An antibody Fv against the molybdopterin synthase sulfur carrier subunit

The surface covered by this binder was a patch of strands and loops on the molybdopterin synthase sulfur carrier subunit from Bacteroidota. Aromatic and aliphatic side chains lay across it, with acidic residues to one side and the protein's C-terminal tail nearby. All structures described here were modelled, and every effect on binding is a prediction drawn from them, not a measurement.

Target sequence: MKIHAFGAAKDITGSSLIDFPVEETFVKVKDLKSLLYAKYPDLTNLPSLAISVNLFYASEDTMVNKHDEVALIPPVSGG

Starting Fv: VH: QVQLQQSGPELVRPGASVKMSCKASGYTFTKYGMHWVKQRPGQALEWIGMIIPESGIVTLNQKFRGKATLNVDKSSNTAYMQLSSLTSEDSAVYYCARITYSNNYWGQGTTLTVSS VL: DIQMTQSPASLSASVGETVTITCRASENLFGFLTWYQQKQGKSPQLLVYNLEYLAEGVPSRFSGSGSGTQFSLKINSLQPEDFGGYFCQHINMLTNTFGGGTKLEVK

Modelled complex:
């Protein structure tokens, strides 16, 4: 599964585009976030990390597959 | 393979309305937003708006509020755009597009000519 | 609303030259910047996504760069097929904005 990372999330993953293998054909966003936190523990340091799917903000229950474009969207703060 | 097939060219009079279509194939229609883009001859691309087929939620460029209406028919995998109160400034090529981060698919465009 | 200023509006160059097109945004885009090529009478074609990644089939003579509010597309050693239109785009979950475009013509 390809995952895009932006802003502070990119700094943590080390790349704006990562290959993140997932065994299941379909996975819920909430379960994908748990797997991501296990591999990239510093993502838990972000105050709020959103997931987008195909350029839309996804809910925790959204199902994703290998054809979906997933992105890690950190909060945008003043600066 | 992803394809976006747009309806044919339109020639209309000022003040009329027109409805153009964009038929999608080769992907799960409801998983992706459909964008509409205007381009007048020799000019830049101008974003009209986007519709989320699953929910029917529309986001329009403020410039096109009252001008453009976006709809989908999920059973036929087809997006529609209606333009109302046409003037010569509406003469343009109109594209539908499925846009994500790394994959973009554009229709061939529909030419609209509004005769004065 | 985010404003995108693309320059130059037109550019004349010869085959074999290297050119740079720039795009400036009114605010930080956080990496949401895309480049398109558009041949006359054709729909846009994706060229570069997420600032720097080449789309499938795009030759390595194209490169994208930039950060924050300023971005560039560089074309090394122009080929005859490279003449045409070029546009930057900012798109995310909420907004979609195109730059004004650059017409690249043979000198």
């Amino acid at each position: 599964m390809k995952i895009h990372a932006f802003g502070a999330a990119k700094d943590i993953t080390g790349s704006s585009l990562i290959d993140f293998p997932v065994e299941e054909t379909f996975v819920k966003v909430k379960d994908l976030k748990s797997l991501l936190y296990a591999k990239y523990p510093d993502l838990t340091n972000l105050p709020s990390l959103a997931i987008s799917v195909n350029l839309f903000y996804a809910s925790e229950d959204t199902m994703v597959n290998k054809h979906d474009e997933v992105a890690l969207i950190p909060p945008v703060s003043g600066g | 393979q992803v394809q976006l097939q747009q309806s044919g060219p339109e020639l209309v009079r000022p003040g009329a309305s027109v409805k153009m279509s964009c038929k999608a194939s080769g992907y799960t229609f409801t998983k992706y937003g459909m964008h509409w883009v205007k381009q007048r001859p020799g000019q830049a691309l101008e974003w009209i708006g986007m519709i989320i087929p699953e929910s029917g939620i529309v986001t329009l460029n403020q410039k096109f509020r009252g001008k453009a209406t976006l709809n989908v028919d999920k059973s036929s995998n087809t997006a529609y755009m209606q333009l109302s109160s046409l003037t010569s400034e509406d003469s343009a090529v109109y594209y539908c597009a499925r846009i994500t981060y790394s994959n973009n698919y554009w229709g061939q465009g529909t030419t609209l000519t509004v005769s004065s | 609303d985010i404003q995108m200023t693309q320059s130059p509006a037109s550019l004349s160059a010869s085959v074999g030259e290297t050119v740079t097109i720039t795009c400036r945004a009114s605010e930080n885009l956080f990496g949401f910047l895309t480049w398109y090529q558009q041949k006359q009478g054709k729909s846009p074609q994706l060229l570069v996504y997420n600032l720097e990644y080449l789309a499938e089939g795009v030759p390595s003579r194209f490169s994208g760069s930039g950060s924050g509010t300023q971005f560039s597309l560089k074309i090394n050693s122009l080929q005859p097929e490279d003449f045409g239109g070029y546009f930057c785009q900012h798109i995310n979950m909420l907004t979609n904005t195109f730059g004004g475009g650059t017409k690249l013509e043979v000198k």

Binder residues are marked HC (heavy chain) or LC (light chain), and unmarked residues belong to the target. Numbering is sequential along each chain and follows no antibody scheme. Each variant was made from, and compared with, the current lead, which at first was the starting Fv.

1. The first variant carried HC Y32→D, in CDR-H1. The tyrosine lay against N54 and hydrogen-bonded to the backbone of H67. Introducing the aspartate sharply lowered the predicted affinity, and the edit was dropped. The complex could not be modelled with confidence, so no new contacts could be assigned. Aspartate probably failed to replace the ring's broad contact with N54, and its charge may have been unwelcome near the acidic D68.

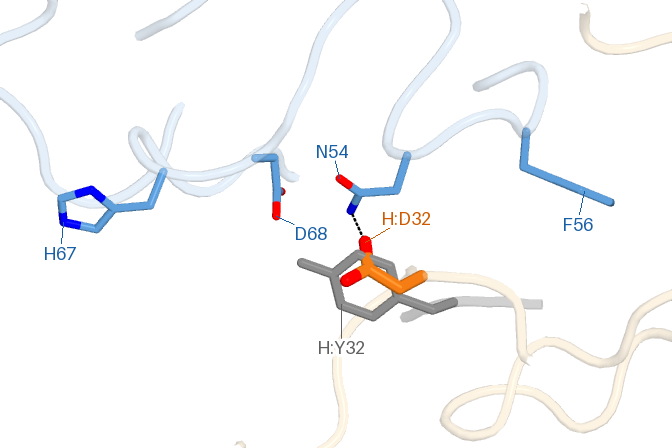
HC Y32→D with target residues N54, F56, H67 and D68; in the close-ups the old side chain is gray, the new one orange and the target's residues blue. The close-ups each come from a single predicted structure, whose polar contacts are dashed; the text goes by what most predictions agree on, which may be fewer bonds.

2. This variant combined HC Y32→D with HC Y101→F. While HC Y32 met N54 and H67, HC Y101 in CDR-H3 rested on H4, F6, L55, E69 and A71, with a hydrogen bond to S52 and another from its backbone to E69. As far as predicted binding went, the pair was highly detrimental, and neither edit was kept. Again no reliable model emerged. The aspartate alone had already caused a large loss, so the result said little about the phenylalanine.

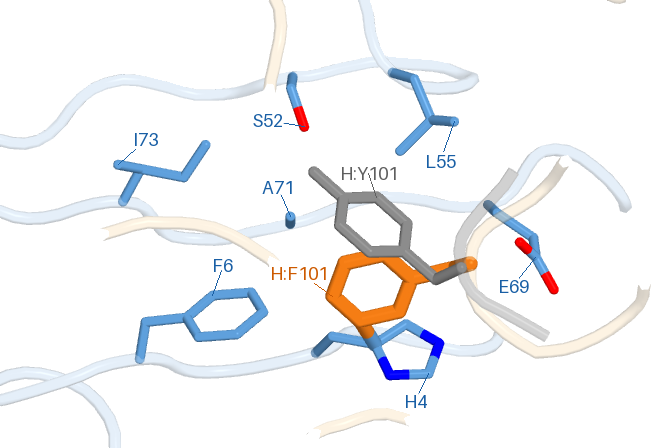
HC Y101→F with target residues H4, F6, S52, L55, E69, A71 and I73.

3. LC I91→V shortened a CDR-L3 side chain that touched L55. The predicted outcome was a loss of affinity, and the current lead stayed in place. The binding geometry was too uncertain to show what the valine touched. Valine is as nonpolar as isoleucine but one carbon smaller, so it may have fallen short of L55.

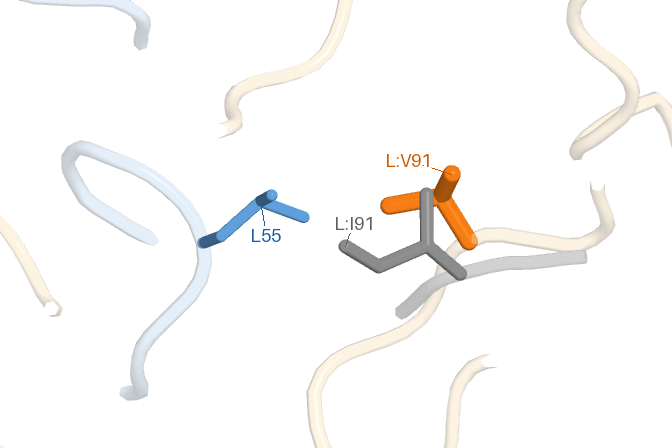
LC I91→V with target residue L55.

4. HC K31→W replaced a CDR-H1 lysine that formed a salt bridge with D68 and, through its backbone, a hydrogen bond to N54. Given the tryptophan, the binder was expected to bind far worse, and the edit was discarded. No dependable placement on the target was found. A neutral indole cannot form the salt bridge, which was a likely cause, although its bulk may also have been hard to accommodate.

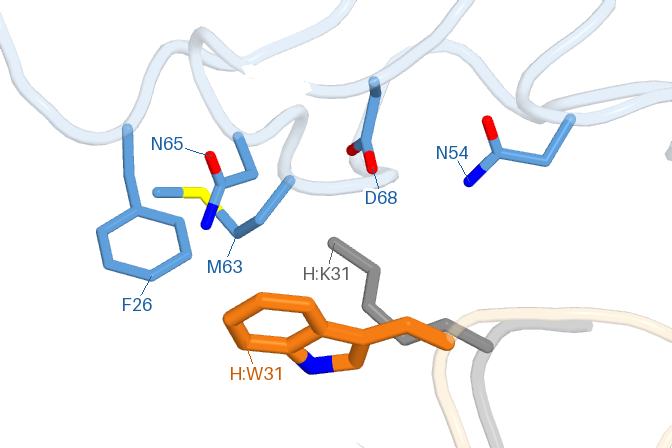
HC K31→W with target residues including N54, N65 and D68.

5. HC T100→I altered a CDR-H3 threonine that lay on N54 and hydrogen-bonded to E69. The variant was predicted to be a better binder than the current lead and took its place. The isoleucine packed against both N54 and E69, without the hydrogen bond. Nearby, HC Y101 lost its contact with H4 and its bond to S52, and HC N103 lost its backbone bond to E69. Even polar side chains offer carbon atoms to pack against, and a closer nonpolar fit here apparently outweighed the lost bonds.

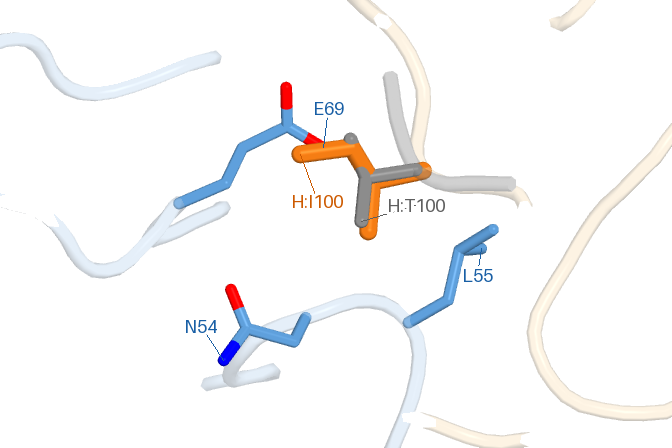
HC T100→I with target residues N54, L55 and E69.

6. HC I52→N put a polar amide in place of a CDR-H2 isoleucine that leaned on F56. Introducing it raised the predicted affinity, and this variant became the current lead. The asparagine still rested on F56. Elsewhere, LC F30 gained a backbone-to-backbone hydrogen bond with G7, while LC Y53 lost its bond to S16. The local contacts did not explain the gain, though the distant changes suggested that the Fv had settled a little differently.

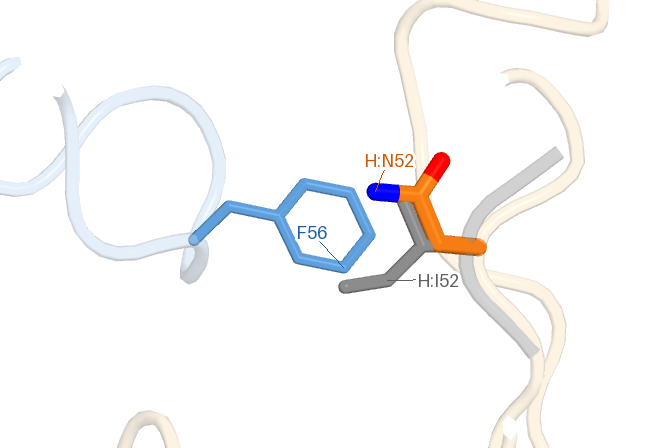
HC I52→N with target residue F56.

7. LC F32→M and LC M93→P were made together. The phenylalanine, in CDR-L1, touched F6 and I73, and the methionine, in CDR-L3, spread across S52, L55, F56, Y57 and I73. For modelled binding the pair was beneficial, and both edits entered the current lead. LC M32 now met F6 and P74, and LC P93 kept L55, Y57 and I73. In addition, HC Y101 reached I73, LC I2 touched S77, and LC E27 hydrogen-bonded to S77. Proline may have stiffened its loop, and the flexible methionine may have left room for HC Y101, but neither edit was tested alone, so the credit belonged to the pair.

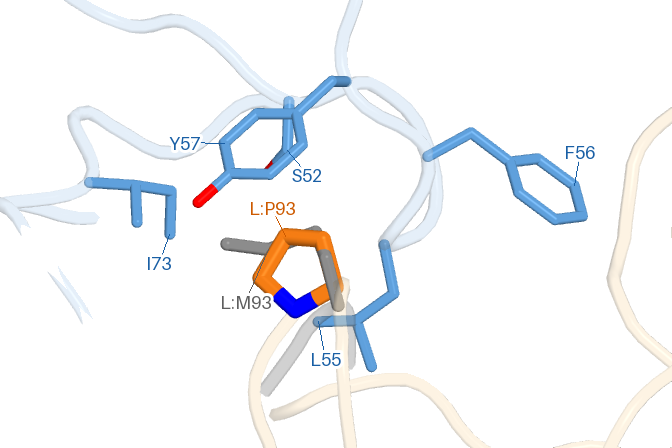
LC M93→P with target residues S52, L55, F56, Y57 and I73.

8. This variant paired HC G33→D with LC E27→Y. The CDR-H1 glycine only grazed F56, and the CDR-L1 glutamate hydrogen-bonded to S77. The prediction was a large loss of affinity, and both edits were set aside. HC D33 pressed against F56, while LC Y27 found no lasting partner. HC M50 came away from F56, HC Y101 exchanged I73 for H4, HC I100 gained L55, and LC I2 left S77. Crowding a charge against the F56 ring and giving up the bond to S77 were both plausible costs, and they could not be separated.

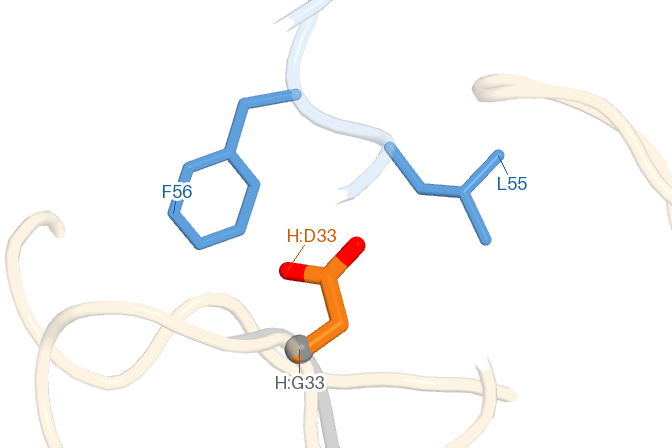
HC G33→D with target residues L55 and F56.

9. HC Y101→F was next tried alone. In the current lead, the tyrosine sat among F6, L55, E69, A71 and I73, with its backbone bonded to E69. With phenylalanine, the binder was expected to bind about as well as before, and the tyrosine was retained. All of those contacts persisted. The bond to S52 had already disappeared in variant 5, so the hydroxyl seemed to have little left to contribute.

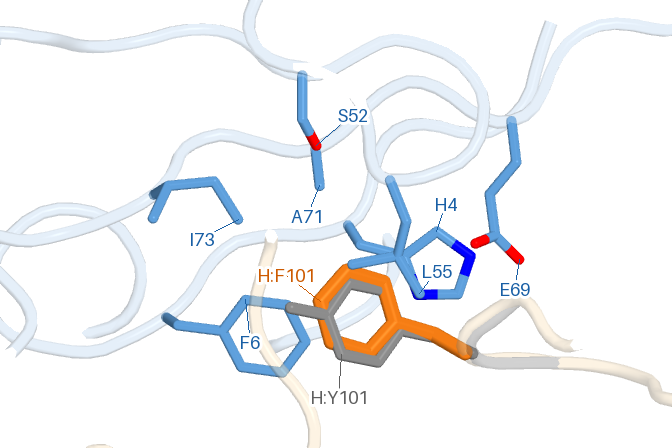
HC Y101→F with target residues including F6, S52, L55, E69, A71 and I73.

10. HC Y101→D exchanged the same ring, with its contacts to F6, L55, E69, A71 and I73, for a short acid. In the prediction this variant was a far worse binder than the current lead, and it went no further. The aspartate kept the backbone bond and still touched E69, but it lost the nonpolar partners and brought two negative charges close together. LC contacts with P74 and S77 also lapsed, and a bond to S16 passed from LC N50 to LC Y53. Read beside variant 9, this suggested that the ring's packing mattered, with repulsion from E69 probably adding to the loss.

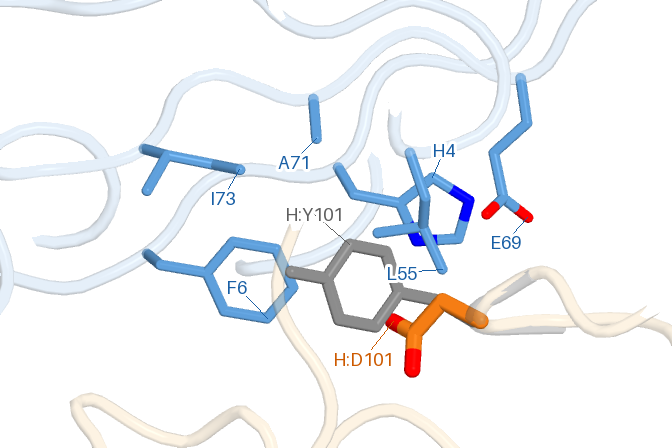
HC Y101→D with target residues H4, F6, L55, E69, A71 and I73.

11. HC Y32→D was now combined with LC T95→G. By this stage the tyrosine's only steady contact was N54, and the CDR-L3 threonine touched G78. Introducing the two edits greatly lowered the computed affinity, and the current lead was unchanged. HC D32 merely brushed N54 and F56, and LC G95 had no stable contact. LC F30 gained V76 and LC P93 gained F56, but HC Y101 lost I73, LC M32 lost P74 and LC I2 lost S77. The aspartate was the likelier cause, given variant 1, and the glycine's own effect remained unknown.

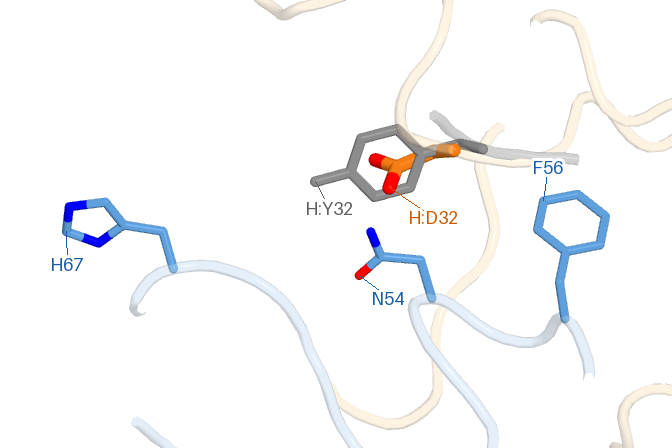
HC Y32→D with target residues N54, F56 and H67.

12. LC I91→L moved the branch point of the side chain that met L55. As far as predicted binding went, the edit was neutral, and it was not adopted. Leucine packed on L55 as isoleucine had. Together with variant 3, although that was made on an earlier lead, this suggested that the size of the aliphatic group mattered more than its branching.

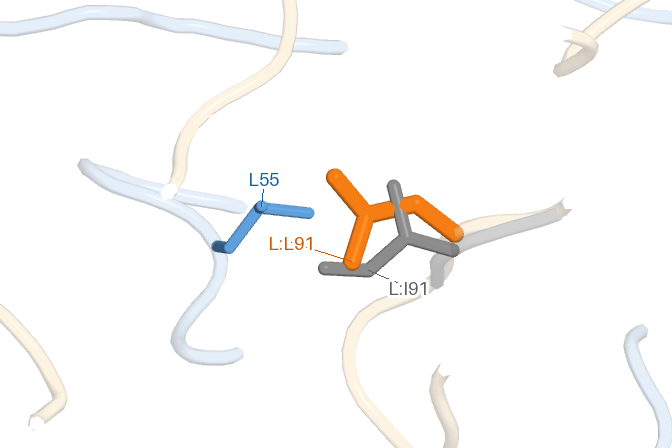
LC I91→L with target residue L55.

13. LC L51→V changed a CDR-L2 residue that had no consistent contact with the target. The predicted outcome was essentially no change in affinity, and the leucine stayed. Valine likewise remained clear of the target, while LC N50 gained packing on S16 and LC I2 slipped off S77. A conservative change outside the contact surface presumably left little to gain or lose.

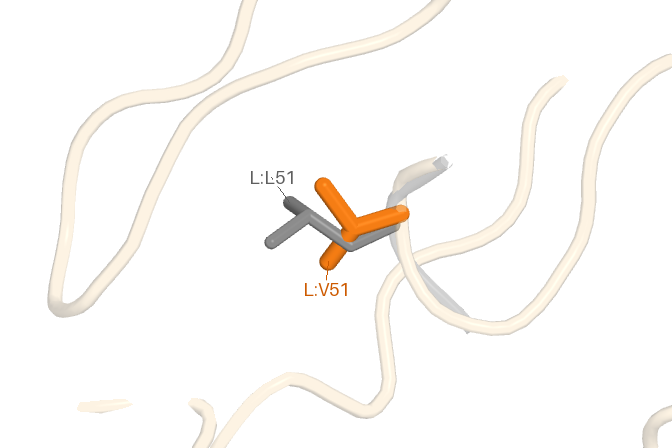
LC L51→V, with no target residue close enough to be drawn.

14. This variant joined HC S55→N to HC Y101→F. The CDR-H2 serine had no regular partner on the target, whereas the tyrosine met F6, L55, E69, A71 and I73. Given both edits, the binder was expected to bind much as before, and neither was carried forward. The asparagine made no steady contact, and phenylalanine reproduced the tyrosine's packing and backbone bond to E69. This agreed with variant 9 and implied that the CDR-H2 edit had little effect.

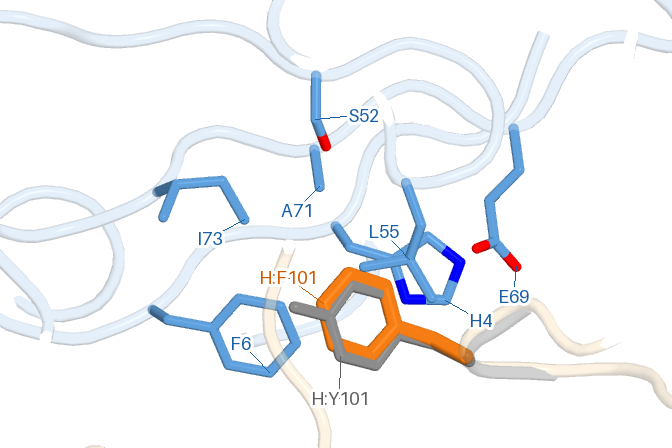
HC Y101→F with target residues including F6, L55, E69, A71 and I73.

15. LC N92→T replaced a CDR-L3 asparagine that lay on V76 and hydrogen-bonded to the backbone of S77. The variant was modelled as about as good a binder as the current lead, which was kept. Threonine lost both interactions and only skimmed L55. LC I2 also left S77, and LC L94 and LC T95 left G78, while LC P93 gained F56. Either these contacts with the target's tail were worth little, or the new packing on F56 made up for them.

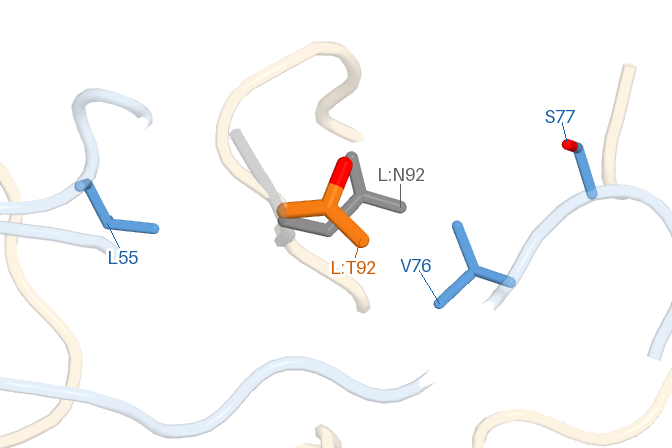
LC N92→T with target residues L55, V76 and S77.

16. HC E54→G removed an acidic CDR-H2 side chain that had no lasting contact with the target. Introducing glycine left the predicted affinity about the same, and the edit was not taken up. Glycine made no steady contact either, so neither the lost charge nor the added flexibility appeared to matter here.

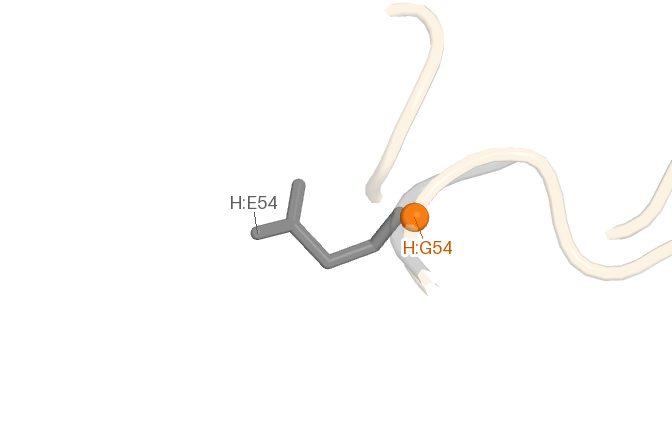
HC E54→G, with no target residue close enough to be drawn.

The best design overall was variant 7, which carried HC T100→I, HC I52→N, LC F32→M and LC M93→P. It was predicted to bind far better than the starting Fv, and its interface was modelled with confidence.

Final Fv: VH: QVQLQQSGPELVRPGASVKMSCKASGYTFTKYGMHWVKQRPGQALEWIGMINPESGIVTLNQKFRGKATLNVDKSSNTAYMQLSSLTSEDSAVYYCARIIYSNNYWGQGTTLTVSS VL: DIQMTQSPASLSASVGETVTITCRASENLFGMLTWYQQKQGKSPQLLVYNLEYLAEGVPSRFSGSGSGTQFSLKINSLQPEDFGGYFCQHINPLTNTFGGGTKLEVK

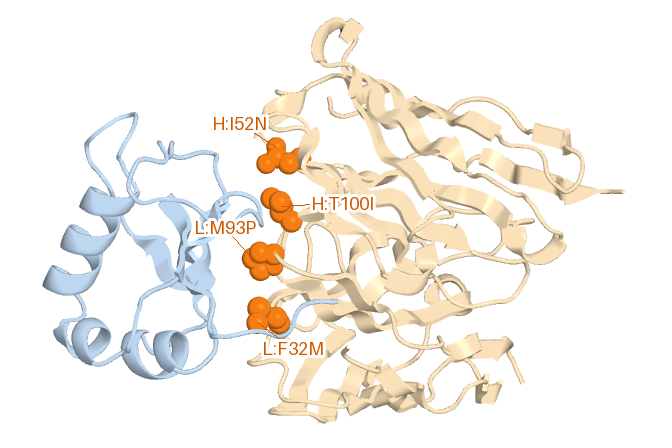
The whole final complex, with the target pale blue, the binder pale orange and the side chains that differ from the start shown as orange spheres.

The predictions favored a binder that covered the target's nonpolar patch at F6, L55, A71 and I73. This called for an aromatic ring at HC 101, either tyrosine or phenylalanine, and for isoleucine or leucine at LC 91. Methionine at LC 32 and proline at LC 93 were favored as a pair. Along the polar edge, the models preferred lysine at HC 31 opposite D68, tyrosine at HC 32 on N54, and isoleucine at HC 100 against N54 and E69, with HC Y101 and HC S102 hydrogen-bonding to E69. Beside F56, asparagine was preferred to isoleucine at HC 52. LC 51, HC 54 and HC 55 tolerated the edits tried, as did LC 92 next to the tail.

The predictions argued against aspartate in place of the rings at HC 32 and HC 101, tryptophan in place of the lysine at HC 31, and the shorter valine at LC 91. They also disfavored aspartate at HC 33 combined with tyrosine at LC 27. In general they favored close nonpolar packing, even at the cost of some hydrogen bonds, and no added negative charge near D68 and E69.